Interviewer: What surface does this antibody Fv cover on its target, an IrrE N-terminal-like domain-containing protein from Macrococcus?

Designer: A patch of strands and loops, the adjoining helix, and a spot near the C-terminus. All structures here are computed, so every binding effect is a prediction rather than a measurement.

Interviewer: The target sequence is: MNLMKLRIGHIDYEVIEQKKPKNDDGTVCVGIIDYFDHEILLMKSLSAEHKRKTLAHEITHGLLHESGFETDEGIHSEDTVNRIGLTLHGFLKDNIEALYELYKPL

The starting binder, numbered sequentially along each chain, is: VH: EVQLVESGGGLVQPGGSLRLSCAASGFDYDDDRTHWVRQAPGKGLEWVASISDDGDEIYYADSVKGRFTISADTSKNTAYLQMNSLRAEDTAVYYCAREAEEFIFALFLDYWGQGTLVTVSS VL: DIQMTQSPSSLSASVGDRVTITCRASQSIIVALAWYQQKPGKAPKLLIYSADKLQSGVPSRFSGSRSGTDFTLTISSLQPEDFATYYCQQALTDPLTFGQGTKVEIK

Predicted starting complex, target first:
């Protein structure tokens, strides 16, 4: 199911639910970002909060990639994404309404 | 068309066990989550546990953790609540409920069964 | 855990009255709030989701609103079938938590 579209850099990523998202080696993952097809896949069975955390994690991958850091180049490591992704999740949760007031159409 | 039917309630002594079932019919959703919510006589609603249909995402309320086990059998479209070490305060009507599929980032419960009564008394 | 504090615990009203029930979350839940109606001997029924959106088949006299962590269910003109107990529920994260309920009784 196609849930939403998110623009990261100048690329629109489609956020999609899948039952058992698989990476390139066939491992089932709770979330996947696909830079070629511009998709973010979330495992359908995750709880609502787990989906939000997973989405923040994949958005962090997207931010690094669209900023010019290929996977495993420079700061684009899974450790970095885990750390920043959790902070991003909390930041959005606590601040989304203030950000909406700042950015909403006039 | 979606129906949820609870079964397995009854009278049991403190320290006893019961197994509740929640059978779904008319159900087209593969990866919806099933919740158990209970209501003590004359009291409000208390969430108990939840499970994804594939059994991989399980959560419990602190009041039942370690005593209750939730499980699912996708071949039968049925979720189970195994209740062990029952106490008087577990006396309640037990409802099963399903999450609304269209609200995947929030936990809204749009289908409920009619409930099954569990009485824990000497 | 997110605590939901609901008030009043009960109220008496006449048919045609405007009824307001409030619910406060102990922390931000954005718009992840549901209202349920429960009649004696029946399962709860979802009335409102996402704080202010009516579930299919719910009469337009029901409305929900939000101000920060304060949520309000309003029945603009109470009908005989509206005498029931109402519960709010935060829908943001596990464990799901409910308000204590508000019993709406006939005056």
């Amino acid at each position: 199911m196609n849930l939403m579209k998110l623009r990261i850099g100048h690329i629109d990523y489609e956020v999609i639910e899948q039952k058992k998202p698989k990476n390139d080696d066939g491992t089932v993952c709770v979330g996947i970002i696909d830079y070629f097809d511009h998709e973010i896949l979330l495992m359908k069975s995750l709880s609502a909060e787990h989906k939000r955390k997973t989405l923040a994690h994949e958005i962090t991958h997207g931010l690094l990639h669209e900023s010019g850091f290929e996977t495993d180049e420079g700061i684009h490591s899974e450790d970095t994404v885990n750390r920043i992704g959790l902070t991003l999740h909390g930041f959005l949760k606590d601040n989304i309404e203030a950000l909406y007031e700042l950015y909403k159409p006039l | 068309e979606v129906q949820l039917v609870e079964s397995g309630g009854g009278l049991v002594q403190p320290g006893g066990s019961l197994r509740l079932s929640c059978a779904a019919s008319g159900f087209d959703y593969d990866d919806d989550r099933t919740h158990w919510v209970r209501q003590a006589p004359g009291k409000g609603l208390e969430w108990v546990a939840s499970i994804s249909d594939d059994g991989d995402e399980i959560y419990y309320a602190d009041s039942v953790k370690g005593r209750f086990t939730i499980s699912a059998d996708t071949s039968k479209n049925t979720a189970y609540l195994q209740m062990n070490s029952l106490r008087a305060e577990d006396t309640a009507v037990y409802y099963c409920a399903r999450e609304a599929e269209e609200f995947i980032f929030a936990l809204f419960l749009d289908y409920w069964g009619q409930g099954t009564l569990v009485t824990v008394s000497s | 855990d997110i605590q939901m504090t609901q008030s009043p615990s009960s109220l008496s009203a006449s048919v045609g009255d405007r009824v307001t029930i409030t619910c406060r979350a102990s922390q931000s839940i954005i718009v992840a709030l549901a209202w349920y109606q429960q009649k004696p001997g029946k399962a709860p029924k979802l009335l409102i989701y996402s704080a202010d959106k009516l579930q299919s088949g719910v009469p337009s006299r029901f409305s929900g609103s939000r101000s920060g962590t304060d949520f309000t269910l309003t029945i603009s003109s109470l009908q005989p079938e509206d005498f029931a107990t109402y519960y709010c529920q935060q829908a943001l994260t596990d464990p799901l938590t409910f308000g204590q309920g508000t019993k709406v009784e006939i005056k």

The first trial combines heavy-chain p.Asp30Glu, p.Ser52Asp and p.Phe105Leu with light-chain p.Thr93Trp. On the target, Asp30 pairs with Lys19, Ser52 touches Ser45, Phe105 lies against Leu3, Met4, Leu42, Lys51, Arg52 and Leu55, and Thr93 hydrogen-bonds to Glu49. Which way does predicted affinity shift?

Designer: Neither way, so the start remains the incumbent, our best so far. Glu30 and Asp52 keep their partners. Leu105 loses the target's three leucines, while Trp93 trades the hydrogen bond for contact with target Arg52 and Lys93. Gains and losses may cancel.

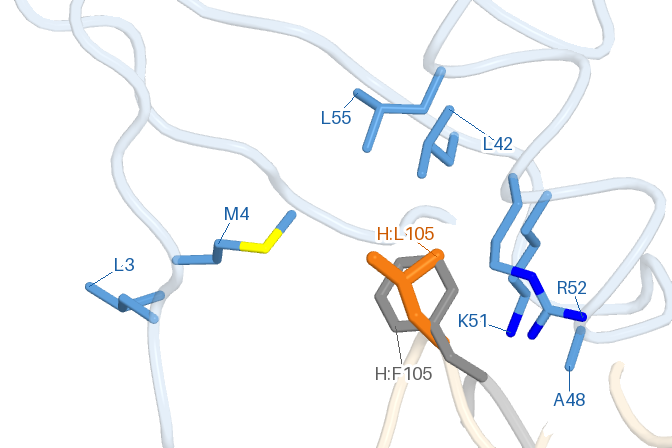
Heavy-chain p.Phe105Leu near target Met4, Lys51 and Arg52, with the old side chain gray, the new orange and target residues blue. The close-ups each come from a single predicted structure, whose polar contacts are dashed; a bond that most other predictions lack is treated as absent in the text.

Interviewer: Light-chain p.Ala32Leu replaces a residue without steady target contact. Does it help, hurt or stay neutral?

Designer: It is predicted to be neutral. Leucine only grazes target Arg52, probably burying too little to matter.

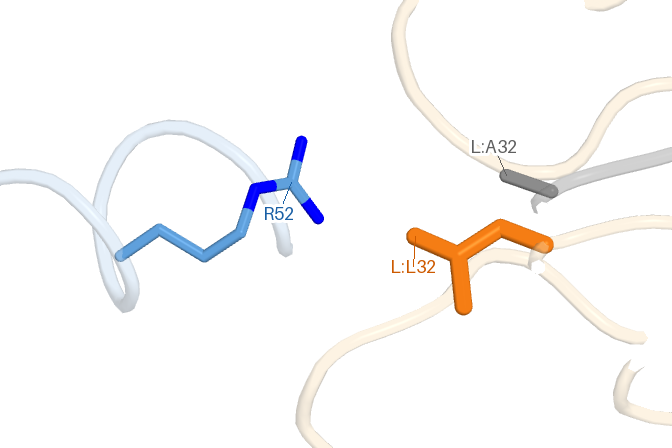
Light-chain p.Ala32Leu beside target Arg52.

Interviewer: Take heavy-chain p.Asp30Arg, p.Arg33Gly, p.Asp54Ser and p.Phe105Ile. Besides the contacts at 30 and 105, Arg33 touches target Ser47, and Asp54 engages target Lys20 and Ser45. Does this beat the incumbent?

Designer: No, predicted affinity is far poorer, and the complex cannot be modeled reliably. Removing two acids that face lysines may contribute, but no mutation is isolated.

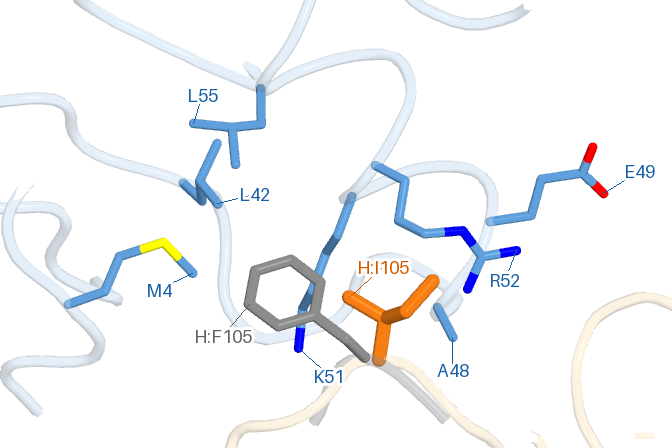
Heavy-chain p.Phe105Ile laid onto the incumbent's pose near target Met4, Leu42 and Arg52.

Interviewer: Now heavy-chain p.Arg33Trp, p.Glu57Asn and p.Phe105Val, with light-chain p.Asp94Glu. Positions 33 and 105 are as before, Glu57 touches target Leu46 and His50, and Asp94 skims target Ser47. Which direction?

Designer: Sharply upward in predicted affinity, and all four enter the incumbent. Trp33, Asn57 and Glu94 hydrogen-bond to the target backbone at Lys44, Ser45 and Ala48, respectively. Val105 meets target Ala48, Lys51 and Arg52, its backbone bonds to target Glu17, and neighboring Ile104 settles against target Met4 and Val15. Gripping exposed backbone plausibly anchors the loop, though the credit is shared.

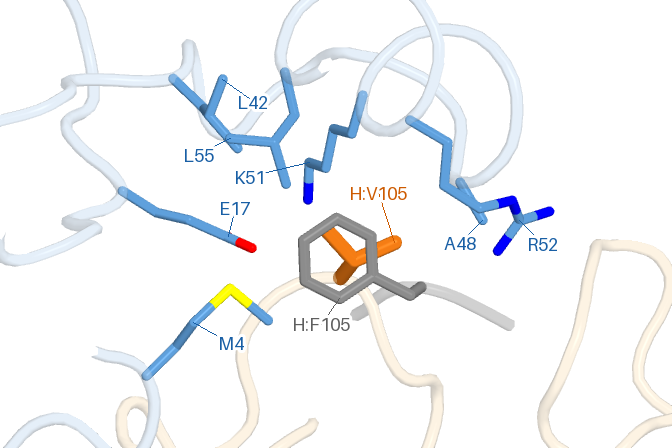
Heavy-chain p.Phe105Val near target Glu17, Ala48, Lys51 and Arg52.

Interviewer: How do you rate heavy-chain p.Ile104Phe with light-chain p.Glu94Asp, given Ile104's contacts with target Met4 and Val15, and Glu94's with Ser47 and Ala48?

Designer: They hurt predicted binding badly. Phe104 touches more, adding target Glu17 and Leu42, but Trp33 and Val105 lose their hydrogen bonds and Asp94 loses contact. The ring may crowd its site, or aspartate may be too short.

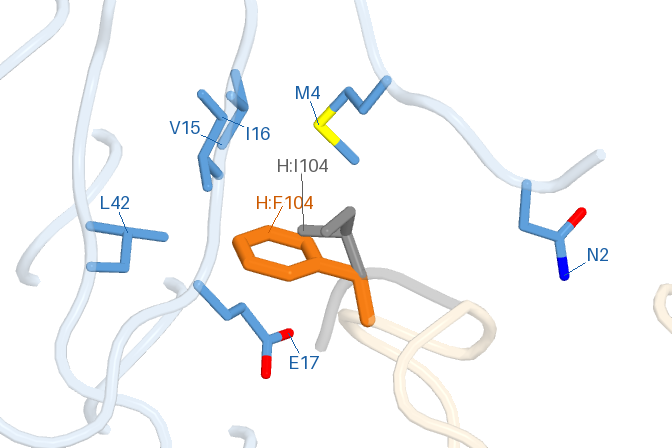
Heavy-chain p.Ile104Phe near target Met4, Val15, Glu17 and Leu42.

Interviewer: Consider heavy-chain p.Ser52Ala and p.Asn57Ser, both at target Ser45, with light-chain p.Ile30Val, at target Ile96, and p.Glu94Tyr, at target Ser47 and Ala48. Better than the incumbent?

Designer: No, expected affinity is much poorer. The binder's placement is uncertain, so I can only suspect the loss of the Asn57 and Glu94 hydrogen bonds.

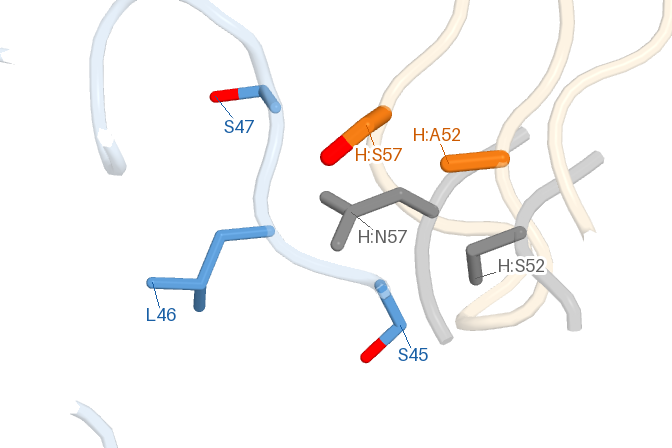
Heavy-chain p.Asn57Ser and p.Ser52Ala near target Ser45, Leu46 and Ser47.

Interviewer: Where does affinity go with heavy-chain p.Ser52Lys and light-chain p.Glu94Asp, whose current residues meet target Ser45 and Ser47?

Designer: Steeply downward in the prediction, without a trustworthy pose. Lysine may be too long there, and aspartate may again fall short.

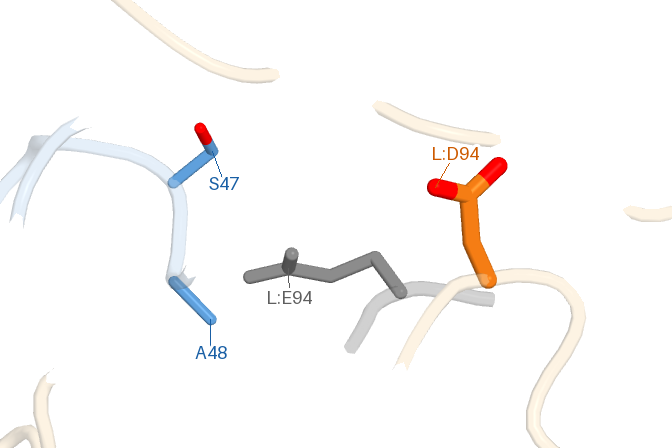
Light-chain p.Glu94Asp laid onto the incumbent's pose beside target Ser47 and Ala48.

Interviewer: Rate heavy-chain p.Asn57Asp and p.Ile104Asn. Asn57 bonds to the backbone of target Ser45, and Ile104 covers target Met4 and Val15.

Designer: They hurt greatly in the model, which finds no convincing arrangement. Aspartate lacks asparagine's hydrogen-bond donor, and asparagine is a polar partner for a greasy patch. Either could be responsible.

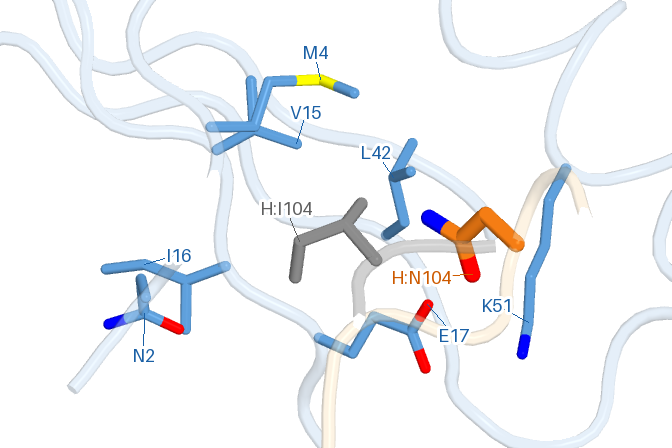
Heavy-chain p.Ile104Asn laid onto the incumbent's pose near target Met4 and Val15.

Interviewer: Do heavy-chain p.Asp53Ser and p.Asn57Gln improve on the incumbent? Asp53 lightly touches target Lys19, Lys44 and Ser45, and Asn57 holds that serine's backbone.

Designer: No, predicted affinity is poorer. Ser53 only brushes target Ser45, and Gln57 makes no hydrogen bond. The extra methylene may misplace the amide, and an acid near two lysines is gone.

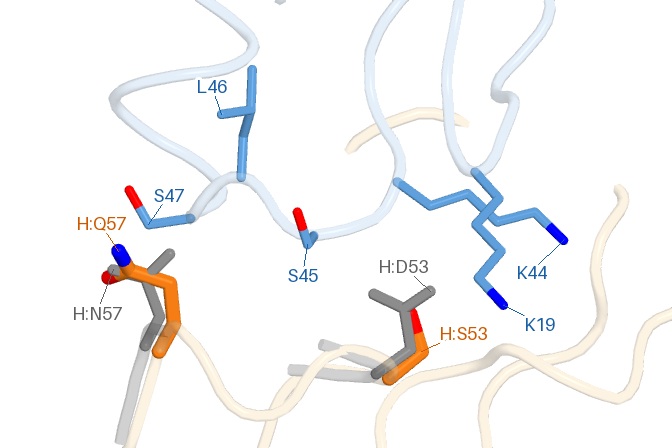
Heavy-chain p.Asn57Gln and p.Asp53Ser near target Lys19, Lys44 and Ser45.

Interviewer: Next come heavy-chain p.Tyr59Phe and light-chain p.Ala32Leu. Tyr59 skims target Ser47, and Ala32 has no steady partner. Which way?

Designer: Upward; affinity likely rises, and both join the incumbent. Phe59 rests against target Ser47, Leu32 grazes target Arg52, and heavy-chain Asp31 gains a backbone hydrogen bond to target Lys44. Dropping the hydroxyl may let the ring sit closer. Leu32 alone was neutral, but in a different background, so credit is uncertain.

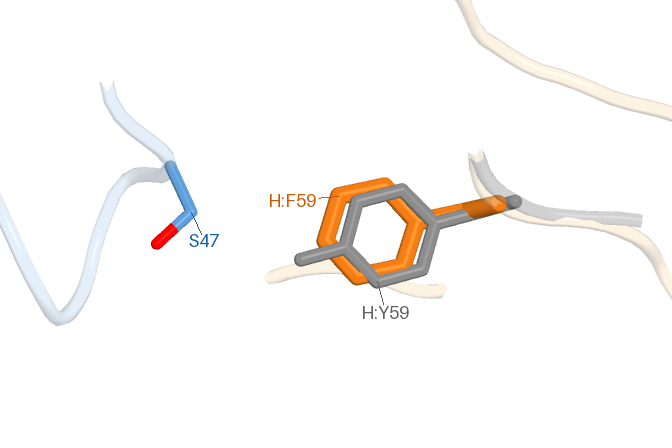
Heavy-chain p.Tyr59Phe beside target Ser47.

Interviewer: What is your rating for light-chain p.Leu32Ile, at the edge of target Arg52, with p.Glu94Pro, at target Ser47 and Ala48?

Designer: They hurt predicted binding severely. Neither new residue keeps steady contact. Proline's side chain cannot replace glutamate's hydrogen bond, which is probably the larger loss.

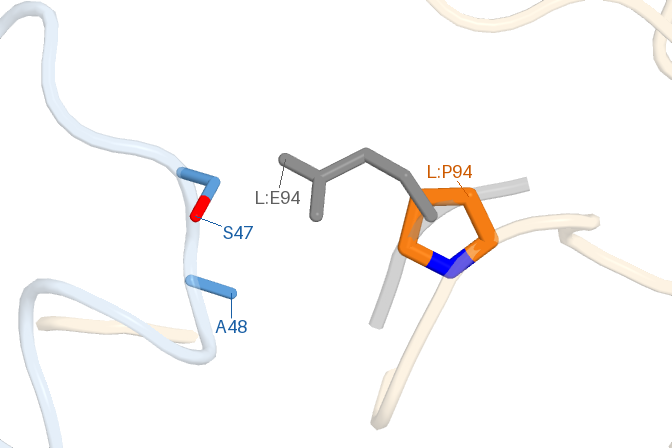
Light-chain p.Glu94Pro near target Ser47 and Ala48.

Interviewer: Heavy-chain p.Glu99Lys changes a CDR-H3 residue with no steady target contact. Does it give better affinity than the incumbent?

Designer: Yes, better predicted affinity, and it is carried forward. Lys99 forms a salt bridge with target Glu17, which apparently outweighs the like charges close by: Lys99 near target Lys51, and heavy-chain Asp32 near Glu17.

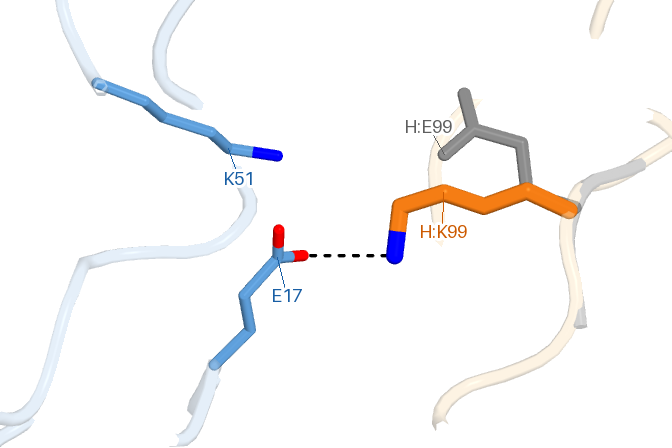
Heavy-chain p.Glu99Lys near target Glu17 and Lys51.

Interviewer: Predict the direction for heavy-chain p.Trp33Lys. The tryptophan now lies along target Ser45 to Ser47, bonding to the backbone of Lys44 and Leu46.

Designer: Downward; affinity likely drops. Lysine keeps only the Leu46 bond and brings positive charge near target Lys51. The broad ring probably covers this loop as a flexible chain cannot.

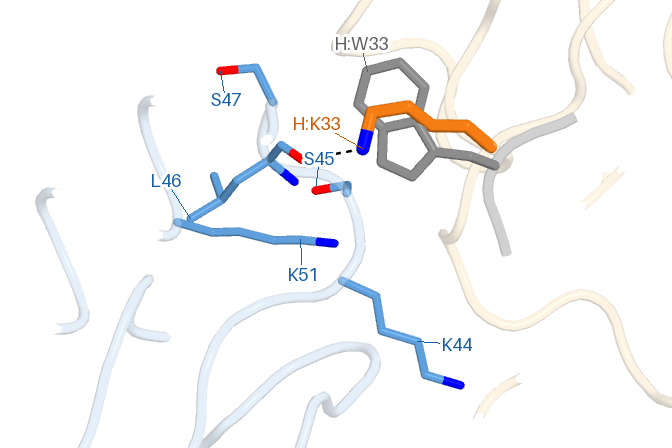
Heavy-chain p.Trp33Lys near target Lys44 to Ser47 and Lys51.

Interviewer: And heavy-chain p.Lys99Ala, at the residue paired with target Glu17: helpful, harmful or neutral?

Designer: Very harmful, the model predicts. Alanine reaches nothing, and heavy-chain Asp30 and Asp31 lose salt bridges to target Lys44 and Lys19. So lysine seems to contribute actively, beyond merely replacing an acid.

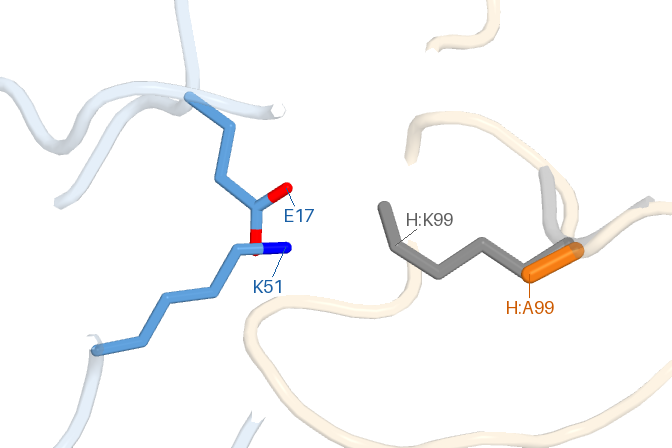
Heavy-chain p.Lys99Ala near target Glu17 and Lys51.

Interviewer: Try heavy-chain p.Asp31Phe, p.Asp54Tyr, p.Lys99Ile and p.Leu107His. The current residues meet target Lys19, Ser45, Glu17 and, faintly, Ala48, respectively. Is affinity better?

Designer: No, it is predicted to be far poorer, with no dependable pose. Two salt bridges become impossible, a plausible cause, though the four effects are inseparable.

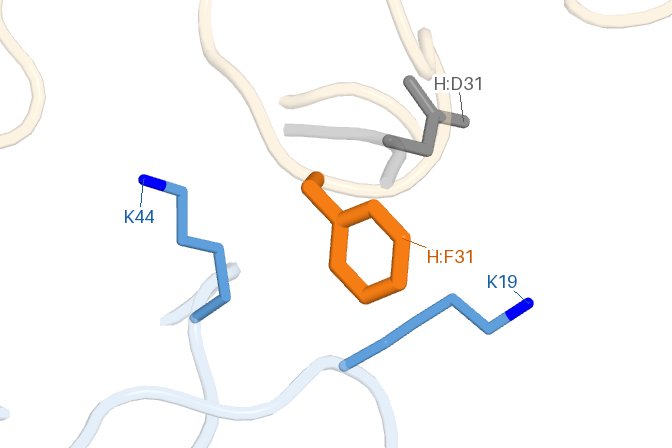
Heavy-chain p.Asp31Phe near target Lys19 and Lys44.

Interviewer: Which way does heavy-chain p.Val105Phe move things? Valine touches target Ala48, Lys51 and Arg52, with a backbone bond to Glu17.

Designer: Strongly downward in predicted affinity. The ring reaches target Met4, Val15, Leu42 and Leu55, but the backbone bond switches to Arg52 and heavy-chain Ile104 loses Met4. Despite its added hydrophobic contacts, phenylalanine seems to displace the loop from the fit valine allows in this background.

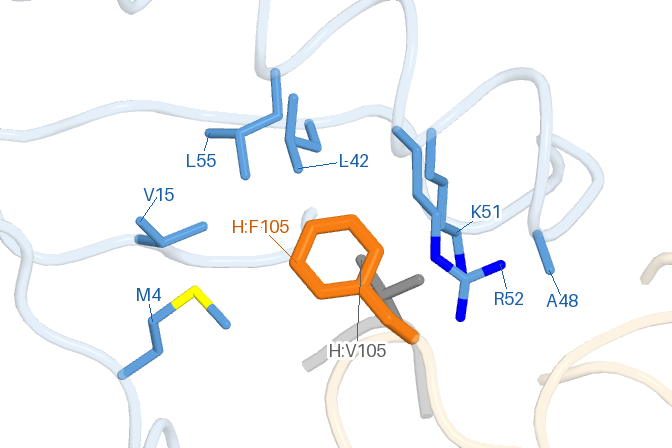
Heavy-chain p.Val105Phe near target Met4, Val15, Leu42 and Leu55.

Interviewer: Rate heavy-chain p.Asp53Glu, p.Asn57Thr and p.Glu101His with light-chain p.Glu94Gly. Asp53 and Asn57 now both bond to target Ser45's backbone, Glu94 bonds to Ala48's, and Glu101 has no steady partner.

Designer: They hurt predicted binding heavily, leaving the pose unresolved. Three side chains that grip backbone change together, and such bonds probably demand exact reach.

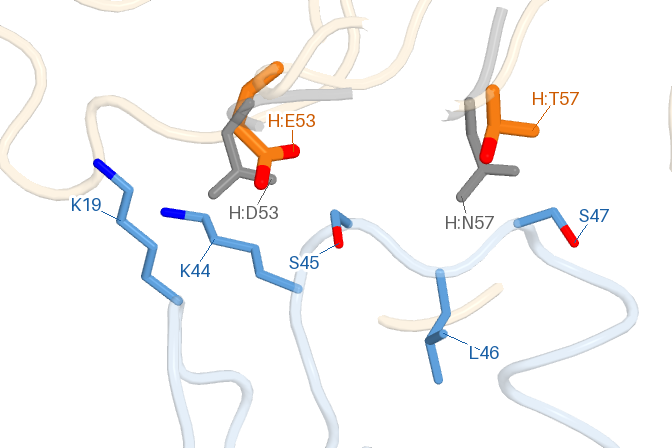
Heavy-chain p.Asp53Glu and p.Asn57Thr near target Lys19, Lys44 and Ser45.

Interviewer: Do heavy-chain p.Asp31Asn and p.Phe59Gln, with light-chain p.Ser28His and p.Glu94Ile, beat the incumbent? On the target, Asp31 engages Lys19 and Lys44, Phe59 and Glu94 meet Ser47, and Ser28 hydrogen-bonds to Glu97.

Designer: No, computed affinity is much poorer. Asn31 loses the salt bridge, His28 only brushes target Glu97, and Gln59 and Ile94 lose steady contact. The losses probably add up.

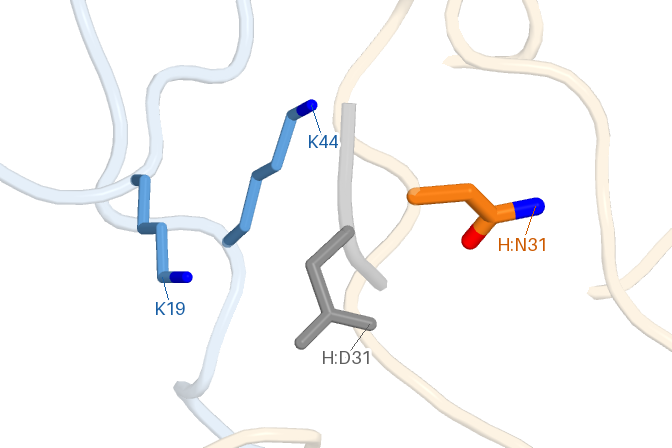
Heavy-chain p.Asp31Asn near target Lys19 and Lys44.

Interviewer: Which design is best overall?

Designer: The one carrying heavy-chain p.Arg33Trp, p.Glu57Asn, p.Tyr59Phe, p.Glu99Lys and p.Phe105Val, with light-chain p.Ala32Leu and p.Asp94Glu. It is predicted to bind far better than the start, with a confidently modeled interface.

Its sequence is: VH: EVQLVESGGGLVQPGGSLRLSCAASGFDYDDDWTHWVRQAPGKGLEWVASISDDGDNIFYADSVKGRFTISADTSKNTAYLQMNSLRAEDTAVYYCARKAEEFIVALFLDYWGQGTLVTVSS VL: DIQMTQSPSSLSASVGDRVTITCRASQSIIVLLAWYQQKPGKAPKLLIYSADKLQSGVPSRFSGSRSGTDFTLTISSLQPEDFATYYCQQALTEPLTFGQGTKVEIK

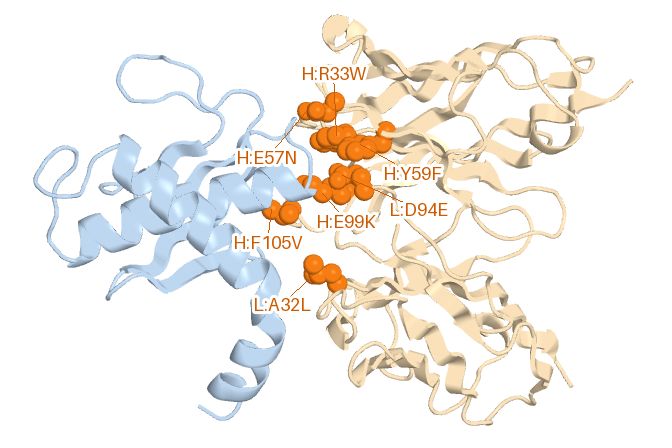
The final complex, with the target pale blue, the binder pale orange and side chains that differ from the start as orange spheres.

Interviewer: So what does this target want from a binder?

Designer: The predictions favor a close hold on the target's Lys44 to Ala48 stretch: broad rings at heavy-chain 33 and 59, and backbone-bonding side chains at heavy-chain Asp53 and Asn57 and light-chain Glu94. They favor lysine at heavy-chain 99 for target Glu17, acids at heavy-chain 30 and 31 for target Lys44 and Lys19, and compact hydrophobic residues at heavy-chain 104 and 105. Light-chain Ser28, Ile30 and Arg66 hold the edge at target Ile96 and Glu97.

Single mutations support Trp33, Lys99 and Val105, while the rest is inferred from combinations or modeled contacts. The predictions argue against lysine at heavy-chain 33, losing the positive charge at 99, aromatic bulk at 104 or 105, and changing the reach of side chains that grip the target's backbone.